The target is the hydrogenase maturation factor HypC, a small protein that helps assemble nickel-iron hydrogenases. Its binding site combines strands, loops and a little helix, offering charged, polar and hydrophobic side chains along with exposed backbone. The binder is a nanobody of 117 residues, numbered sequentially rather than by an antibody scheme. All structures and outcomes here are computed, and none is measured.

Target sequence: MCLGIPGRIVKIDDADKRLATVDVSGVKRQVNVACIIDDDNPIETCVGEWVLVHVGFAMSRIDEAEAAETLRILHELGEAQAEMEAMRASGLQ

Starting nanobody: QVQLVESGGGLVQSGDSLRLSCTASGRFFEDMLLGWYRQAPGKRRELVADILLPPNAKYADSVKGRFTISRDNTKDTVYLQMNSLKPEDTAVYYCNAQPGNSPDDYWGKGTQVTVSS

The two are predicted to dock like this:
């Protein structure tokens, strides 16, 4: 089982392909939201929601307190910092 | 390219079980959302179930408790175990694979499931 990284959905990019932009600690990434939408929770309900992101998918919705706790745990494990350094290093080139 | 081939459909009686299989050609299953959709005549295609990683499996309300989706990444295969089938489950069932890093997804050609009363 892999850890998800918390992020907040800021906009819908393509409703038909179920793609949205997620802000992951200041880094914006396009993410597939298919796992968190259905007939009762259409894609428009995603904007502003906190989600766990893994391998390009929003895997679940979480509340703000859960997002903060997850980020704290990830900082303890050093995983979020390593991901951000890798993302920034590729962007600086 | 990923090509998806479904199997396991057929004609069964109400209350019976079927197991659908979908096998991928290619090596992209591990980072994909895999799913089953169905389309009855005159109706829109609907999601039946999808799975990325356990326990991340989602089901349509109409099939919860009766259908189970699973995946075997060593065989590049996704399964749909359908129990307690009803005539309302009659449809063409399609396999779908959605990579997280691409806007394009892949569809199988479908397999017919017919449930008689």
């Amino acid at each position: 089982m892999c850890l998800g990284i918390p992020g907040r959905i800021v906009k819908i990019d393509d409703a038909d392909k179920r793609l949205a932009t997620v802000d992951v600690s200041g880094v914006k990434r396009q993410v597939n939201v298919a796992c968190i939408i259905d007939d009762d929770n259409p894609i428009e309900t995603c904007v502003g929601e906190w989600v766990l992101v893994h391998v390009g998918f929003a895997m679940s919705r979480i509340d703000e307190a859960e997002a903060a706790e997850t980020l704290r745990i990830l900082h303890e494990l050093g995983e979020a910092q390593a991901e951000m350094e890798a993302m920034r290093a590729s962007g600086l080139q | 390219q990923v090509q998806l081939v479904e199997s396991g459909g057929g004609l069964v009686q109400s209350g019976d079980s079927l197991r659908l299989s979908c096998t991928a050609s290619g090596r992209f299953f591990e980072d994909m959302l895999l799913g089953w959709y169905r389309q009855a005549p005159g109706k829109r295609r609907e999601l039946v179930a999808d799975i990325l990683l356990p326990p991340n499996a989602k089901y349509a309300d109409s099939v919860k408790g009766r259908f189970t989706i699973s995946r075997d990444n060593t065989k590049d295969t996704v399964y749909l175990q359908m129990n307690s089938l009803k005539p309302e489950d009659t449809a063409v069932y399609y396999c779908n694979a959605q990579p997280g890093n691409s806007p394009d997804d892949y569809w199988g050609k479908g397999t017919q499931v017919t449930v008689s009363s």

At the start, binder L33 in CDR1 rests on target F57, while in CDR2, L52 covers target F57 and M59 and K58 lies against target C35. Framework Y37 hydrogen-bonds to target R18. In CDR3, Q98 bonds to target N32, and the P103 backbone and D104 side chain engage target K17. Each variant is compared with the running best, initially this design, and all replacements are in the binder.

In our computational screen, P99→T + P103→S + D105→E, all in CDR3, is predicted to strengthen binding. T99 makes a backbone hydrogen bond to target N32, which proline only grazed. S103 keeps a bond to target K17, adds one to N32 and nestles against L19. The longer E105 forms a salt bridge with target R18, though binder Y37 loses its bond there. Replacing proline frees a backbone NH, which plausibly suits this polar patch, but the credit cannot be divided. This becomes the running best.

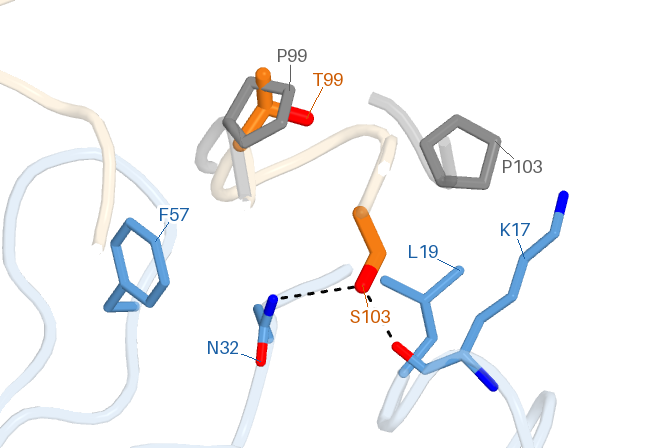
P103→S and P99→T beside target K17, L19, N32 and F57, with old side chains gray, new ones orange and target residues blue. The close-ups each come from a single predicted structure, whose polar contacts are dashed; only those that persist from model to model count as bonds in the text.

The Q98→M + N101→G + S103→P variant binds the target worse, the prediction suggests. M98 trades a hydrogen bond to target N32 for packing on F57, and P103 keeps only the contact with target L19. G101 gains a backbone bond to target G56, apparently too little compensation. The variant is dropped.

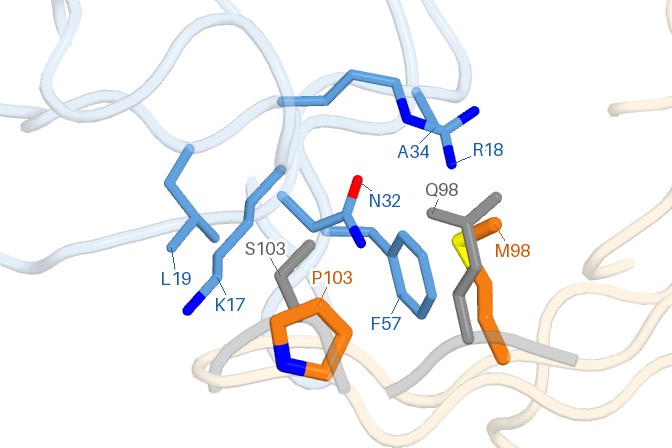
Q98→M and S103→P near target K17, R18, L19, N32 and F57.

In silico, N101→G + S103→P should lower affinity for the target. G101 again bonds to target G56, and P103 again loses serine's bonds to target K17 and N32. Binder Q98 is intact here, so the decline does not require its replacement. This pair is also discarded.

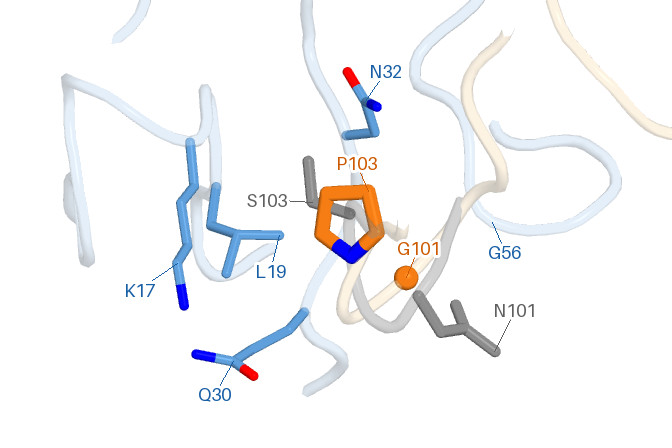
N101→G and S103→P among target K17, L19, Q30, N32 and G56.

D31→L + S103→I + E105→P is predicted to weaken binding greatly. The model cannot place this variant reliably, so its contacts are unknown. It removes the CDR1 aspartate lying on target V55, the serine at target K17 and N32, and the salt-bridge partner of target R18. Nonpolar side chains probably suit that polar patch poorly, and none is kept.

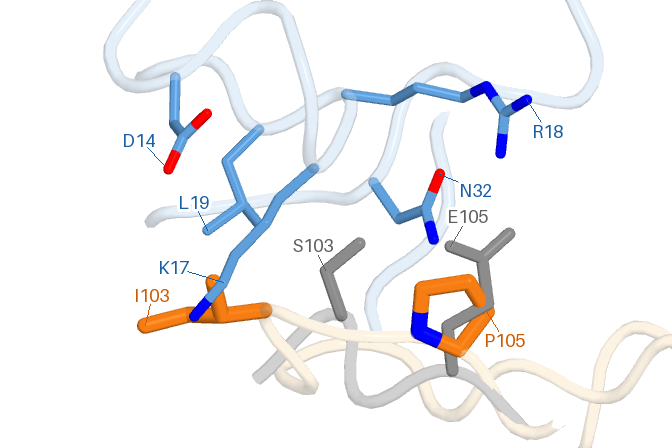
S103→I and E105→P near target K17, R18, L19 and N32, with the variant laid onto the earlier pose.

The L53→M + T99→Y variant is expected to bind far worse. In CDR2, L53 sat against target C2, whereas methionine only brushes H54 and M59. Y99 loses the backbone bond to target N32 and makes little contact in return. Tyrosine still has a backbone NH, so its bulk may be displacing the loop. The running best stands.

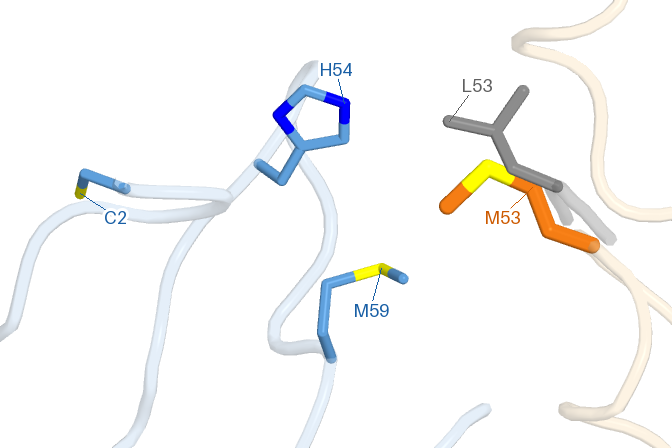
L53→M near target C2, H54 and M59.

In silico, L52→F + K58→V + S102→I should sharply lower affinity. No trustworthy pose emerges. In the running best, L52 fits against target C35, F57 and M59, K58 bonds to the backbone of target A34, and S102 skims target L19. A rigid ring may crowd the leucine's space, and valine lacks lysine's reach and amino group, but these remain guesses. All three are rejected.

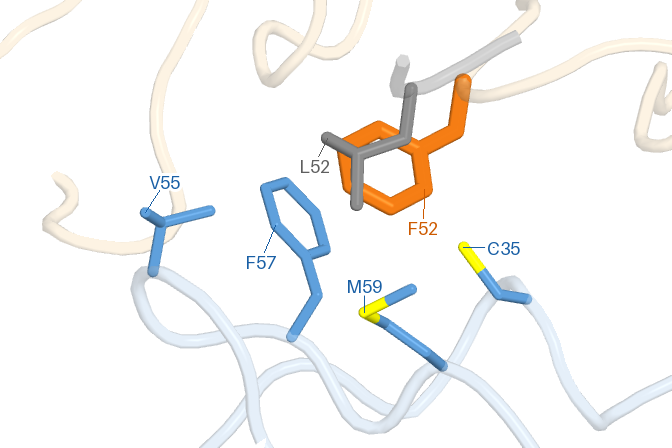
L52→F beside target C35, V55, F57 and M59.

In our screen, F28→G in CDR1 is predicted to strengthen binding. Neither residue touches the target steadily, though binder L33 gains packing on target A34. Glycine may let the loop settle differently, but direct contacts do not explain the gain. G28 joins the running best.

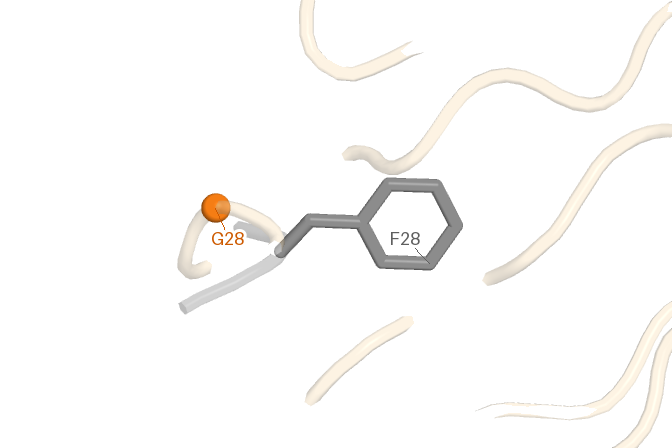
F28→G, with no target residue close enough to be drawn.

The G100→Q + S102→P variant probably binds worse, according to the model. Both new residues touch more than the old: Q100 makes a backbone bond to target N32 and lies on G56 and F57, while P102 presses on target K17 and L19. However, binder T99 loses its bond to target N32, and binder S103 its packing on target K17. New contacts can evidently come at their neighbors' expense, and the pair is dropped.

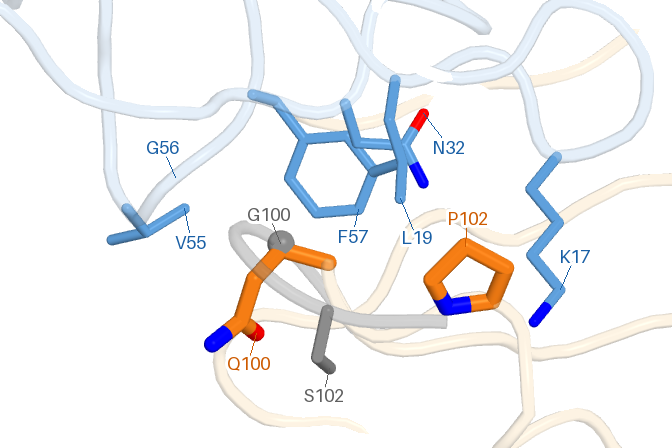
G100→Q and S102→P near target K17, L19, N32, G56 and F57.

In silico, D50→G in CDR2 should lower affinity. Aspartate only grazes target A34, yet without it binder L33 loses its packing there, and binder K58 loses its hold on target A34 and C35. Position 50 seems to support the residues around it, so D50 stays.

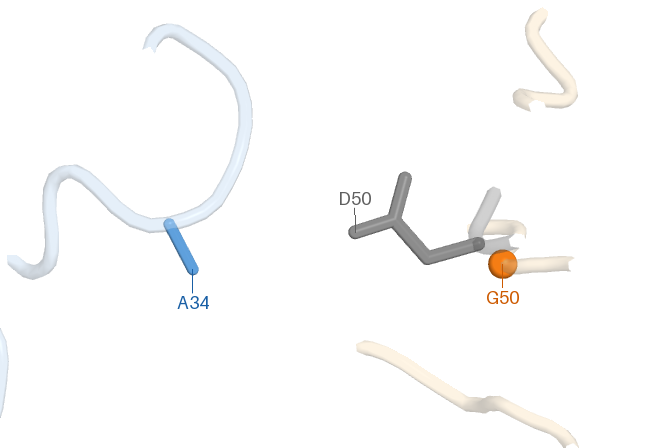
D50→G beside target A34.

T99→P + N101→F is predicted to weaken binding substantially. F101 lies on target V55 and G56, but P99 has no backbone NH for target N32, and the whole nanobody shifts. Binder D50 and Q98 find new partners in target R18 and K17, while CDR1 loses packing on target V55, A34 and C35. Binder D61 also approaches the like-charged target D39. The new pose appears a poor exchange, and the running best is unchanged.

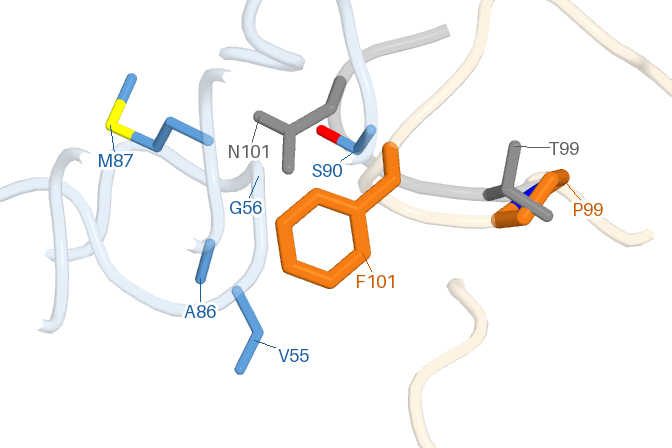
N101→F and T99→P with target V55, G56, A86, M87 and S90, the old binder laid onto the new pose.

The D31→E + M32→F + N56→I + S103→N variant is expected to bind much worse. I56 gains packing on target M59, but E31 loosens from target V55, N103 loosens from target K17, and F32 reaches target F57 no better than methionine did. Perhaps positions 31 and 103 need short side chains, though neither is isolated here. Nothing is carried forward.

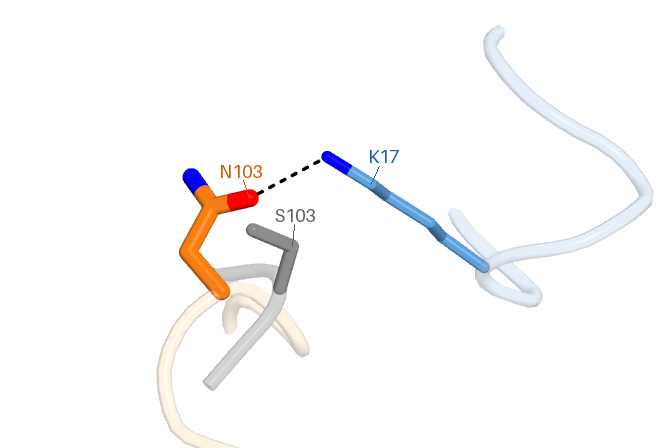
S103→N beside target K17.

In silico, L53→I should leave affinity about the same. The contact moves from target M59 to H54, apparently an even trade between side chains of equal size. The running best retains leucine.

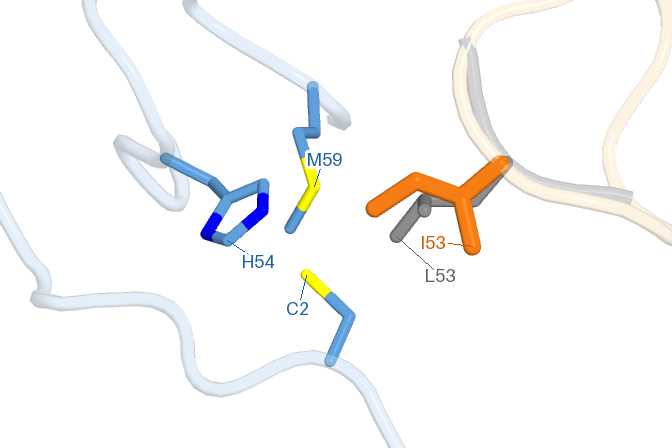
L53→I near target C2, H54 and M59.

In our screen, P55→E + N56→S + A57→I + S102→T is predicted to strengthen binding. In CDR2, S56 settles onto target M59, which asparagine only skimmed, E55 comes just within reach of target C2, and I57 makes no lasting contact. In CDR3, T102 adds a backbone bond to target K17. These gains may outweigh the loss of a bond from binder K58 to the backbone of target I37. All four enter the running best.

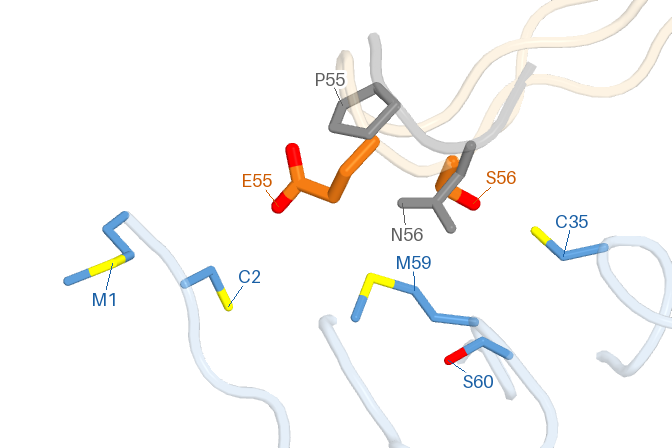
N56→S and P55→E near target M1, C2, C35, M59 and S60.

The L52→P + I57→P + T99→P + S103→P variant binds far worse in the prediction. The model finds no dependable arrangement. The replacements remove the leucine covering target C35, F57 and M59, the backbone donor to target N32, and the serine bonded to target K17, R18 and N32. So many prolines may also distort the binder itself, and the set is discarded.

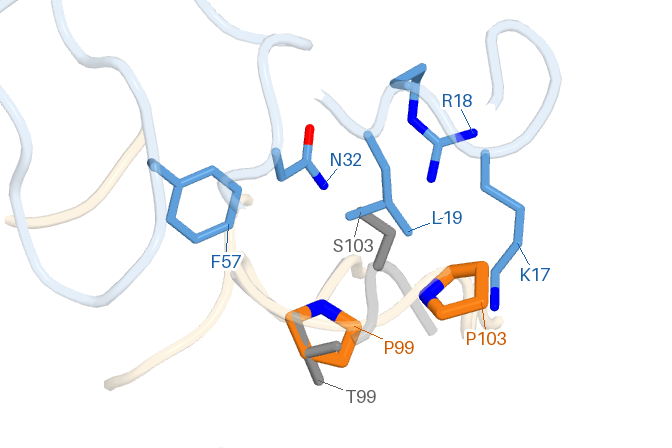
S103→P and T99→P near target K17, R18, L19, N32 and F57, with the variant laid onto the earlier pose.

In silico, S103→P alone should lower affinity. Proline still rests on target L19 but loses the hydrogen bonds to target K17, R18 and N32. This isolates a replacement previously seen only in combination, and suggests that serine's hydroxyl and free backbone NH matter here. S103 stays.

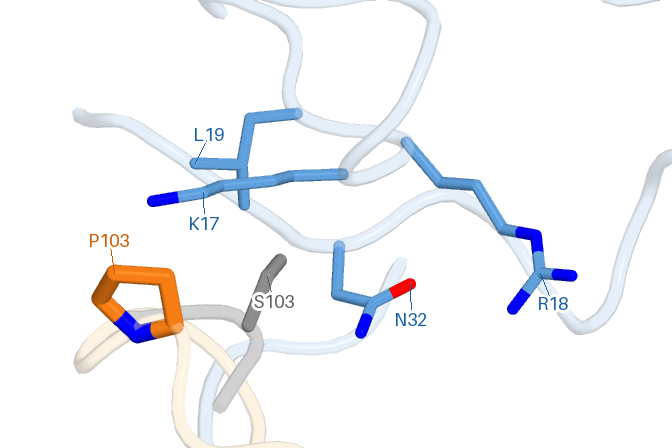
S103→P among target K17, R18, L19 and N32.

D50→Q + L53→I is predicted to strengthen binding. Q50 lightly touches target A34 and C35, and I53 keeps target M59 while leaving H54. Binder K58 regains its bond to the backbone of target I37, and binder D61 no longer sits near the like-charged target D40, although binder L33 loses packing on target A34. Since L53→I alone was neutral, glutamine is the likelier cause, but that comparison used an earlier background. Both replacements are kept.

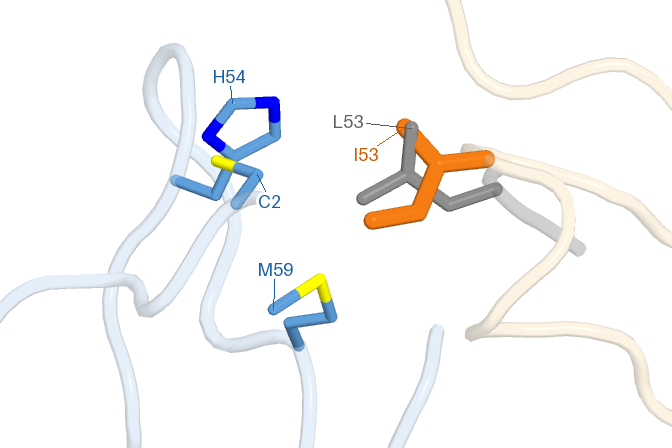
L53→I with target C2, H54 and M59.

This last variant is the overall best, predicted to bind far better than the start and with a confidently modelled interface.

Final nanobody: QVQLVESGGGLVQSGDSLRLSCTASGRGFEDMLLGWYRQAPGKRRELVAQILIPESIKYADSVKGRFTISRDNTKDTVYLQMNSLKPEDTAVYYCNAQTGNTSDEYWGKGTQVTVSS

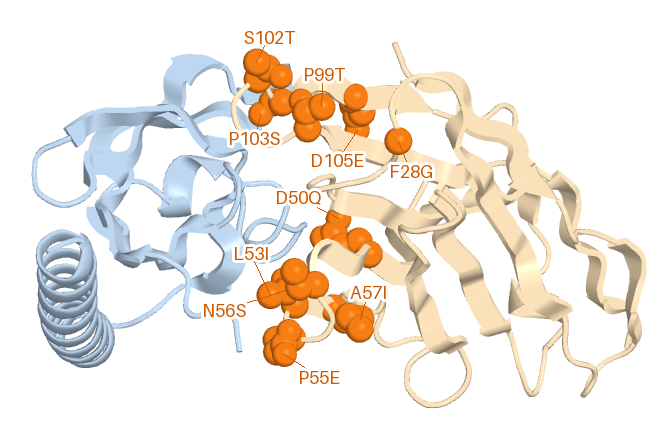
The final complex, with the target pale blue, the binder pale orange and side chains that differ from the start as orange spheres.

The predictions favor a binder that meets the target's polar patch with hydrogen bonds from CDR3. Binder Q98 reaches target R18 and N32, the backbones of T99 and G100 engage target N32, and T102 and S103 hold target K17. Position 103 does best with a small, polar serine, and glutamate at 105 supplies a salt bridge to target R18.

On the hydrophobic patch, the predictions favor medium aliphatic side chains at binder 33, 52 and 53, covering target C35, F57 and M59. Around them, binder D31 lies on target V55, E55 on target M1 and S56 on target M59. Binder 58 suits a long donor such as lysine, which reaches the backbone of target A34, C35 and I37, apparently helped by glutamine at binder 50. Glycine is favored at binder 28, away from the interface.

The clearest things to avoid are proline at binder 103 and glycine at 50. Proline or tyrosine at 99 and aromatic rings at 52 or 101 also fare badly in the predictions, though only in combination with other replacements. Extra packing is not favored where it displaces the hydrogen bonds to target K17 and N32.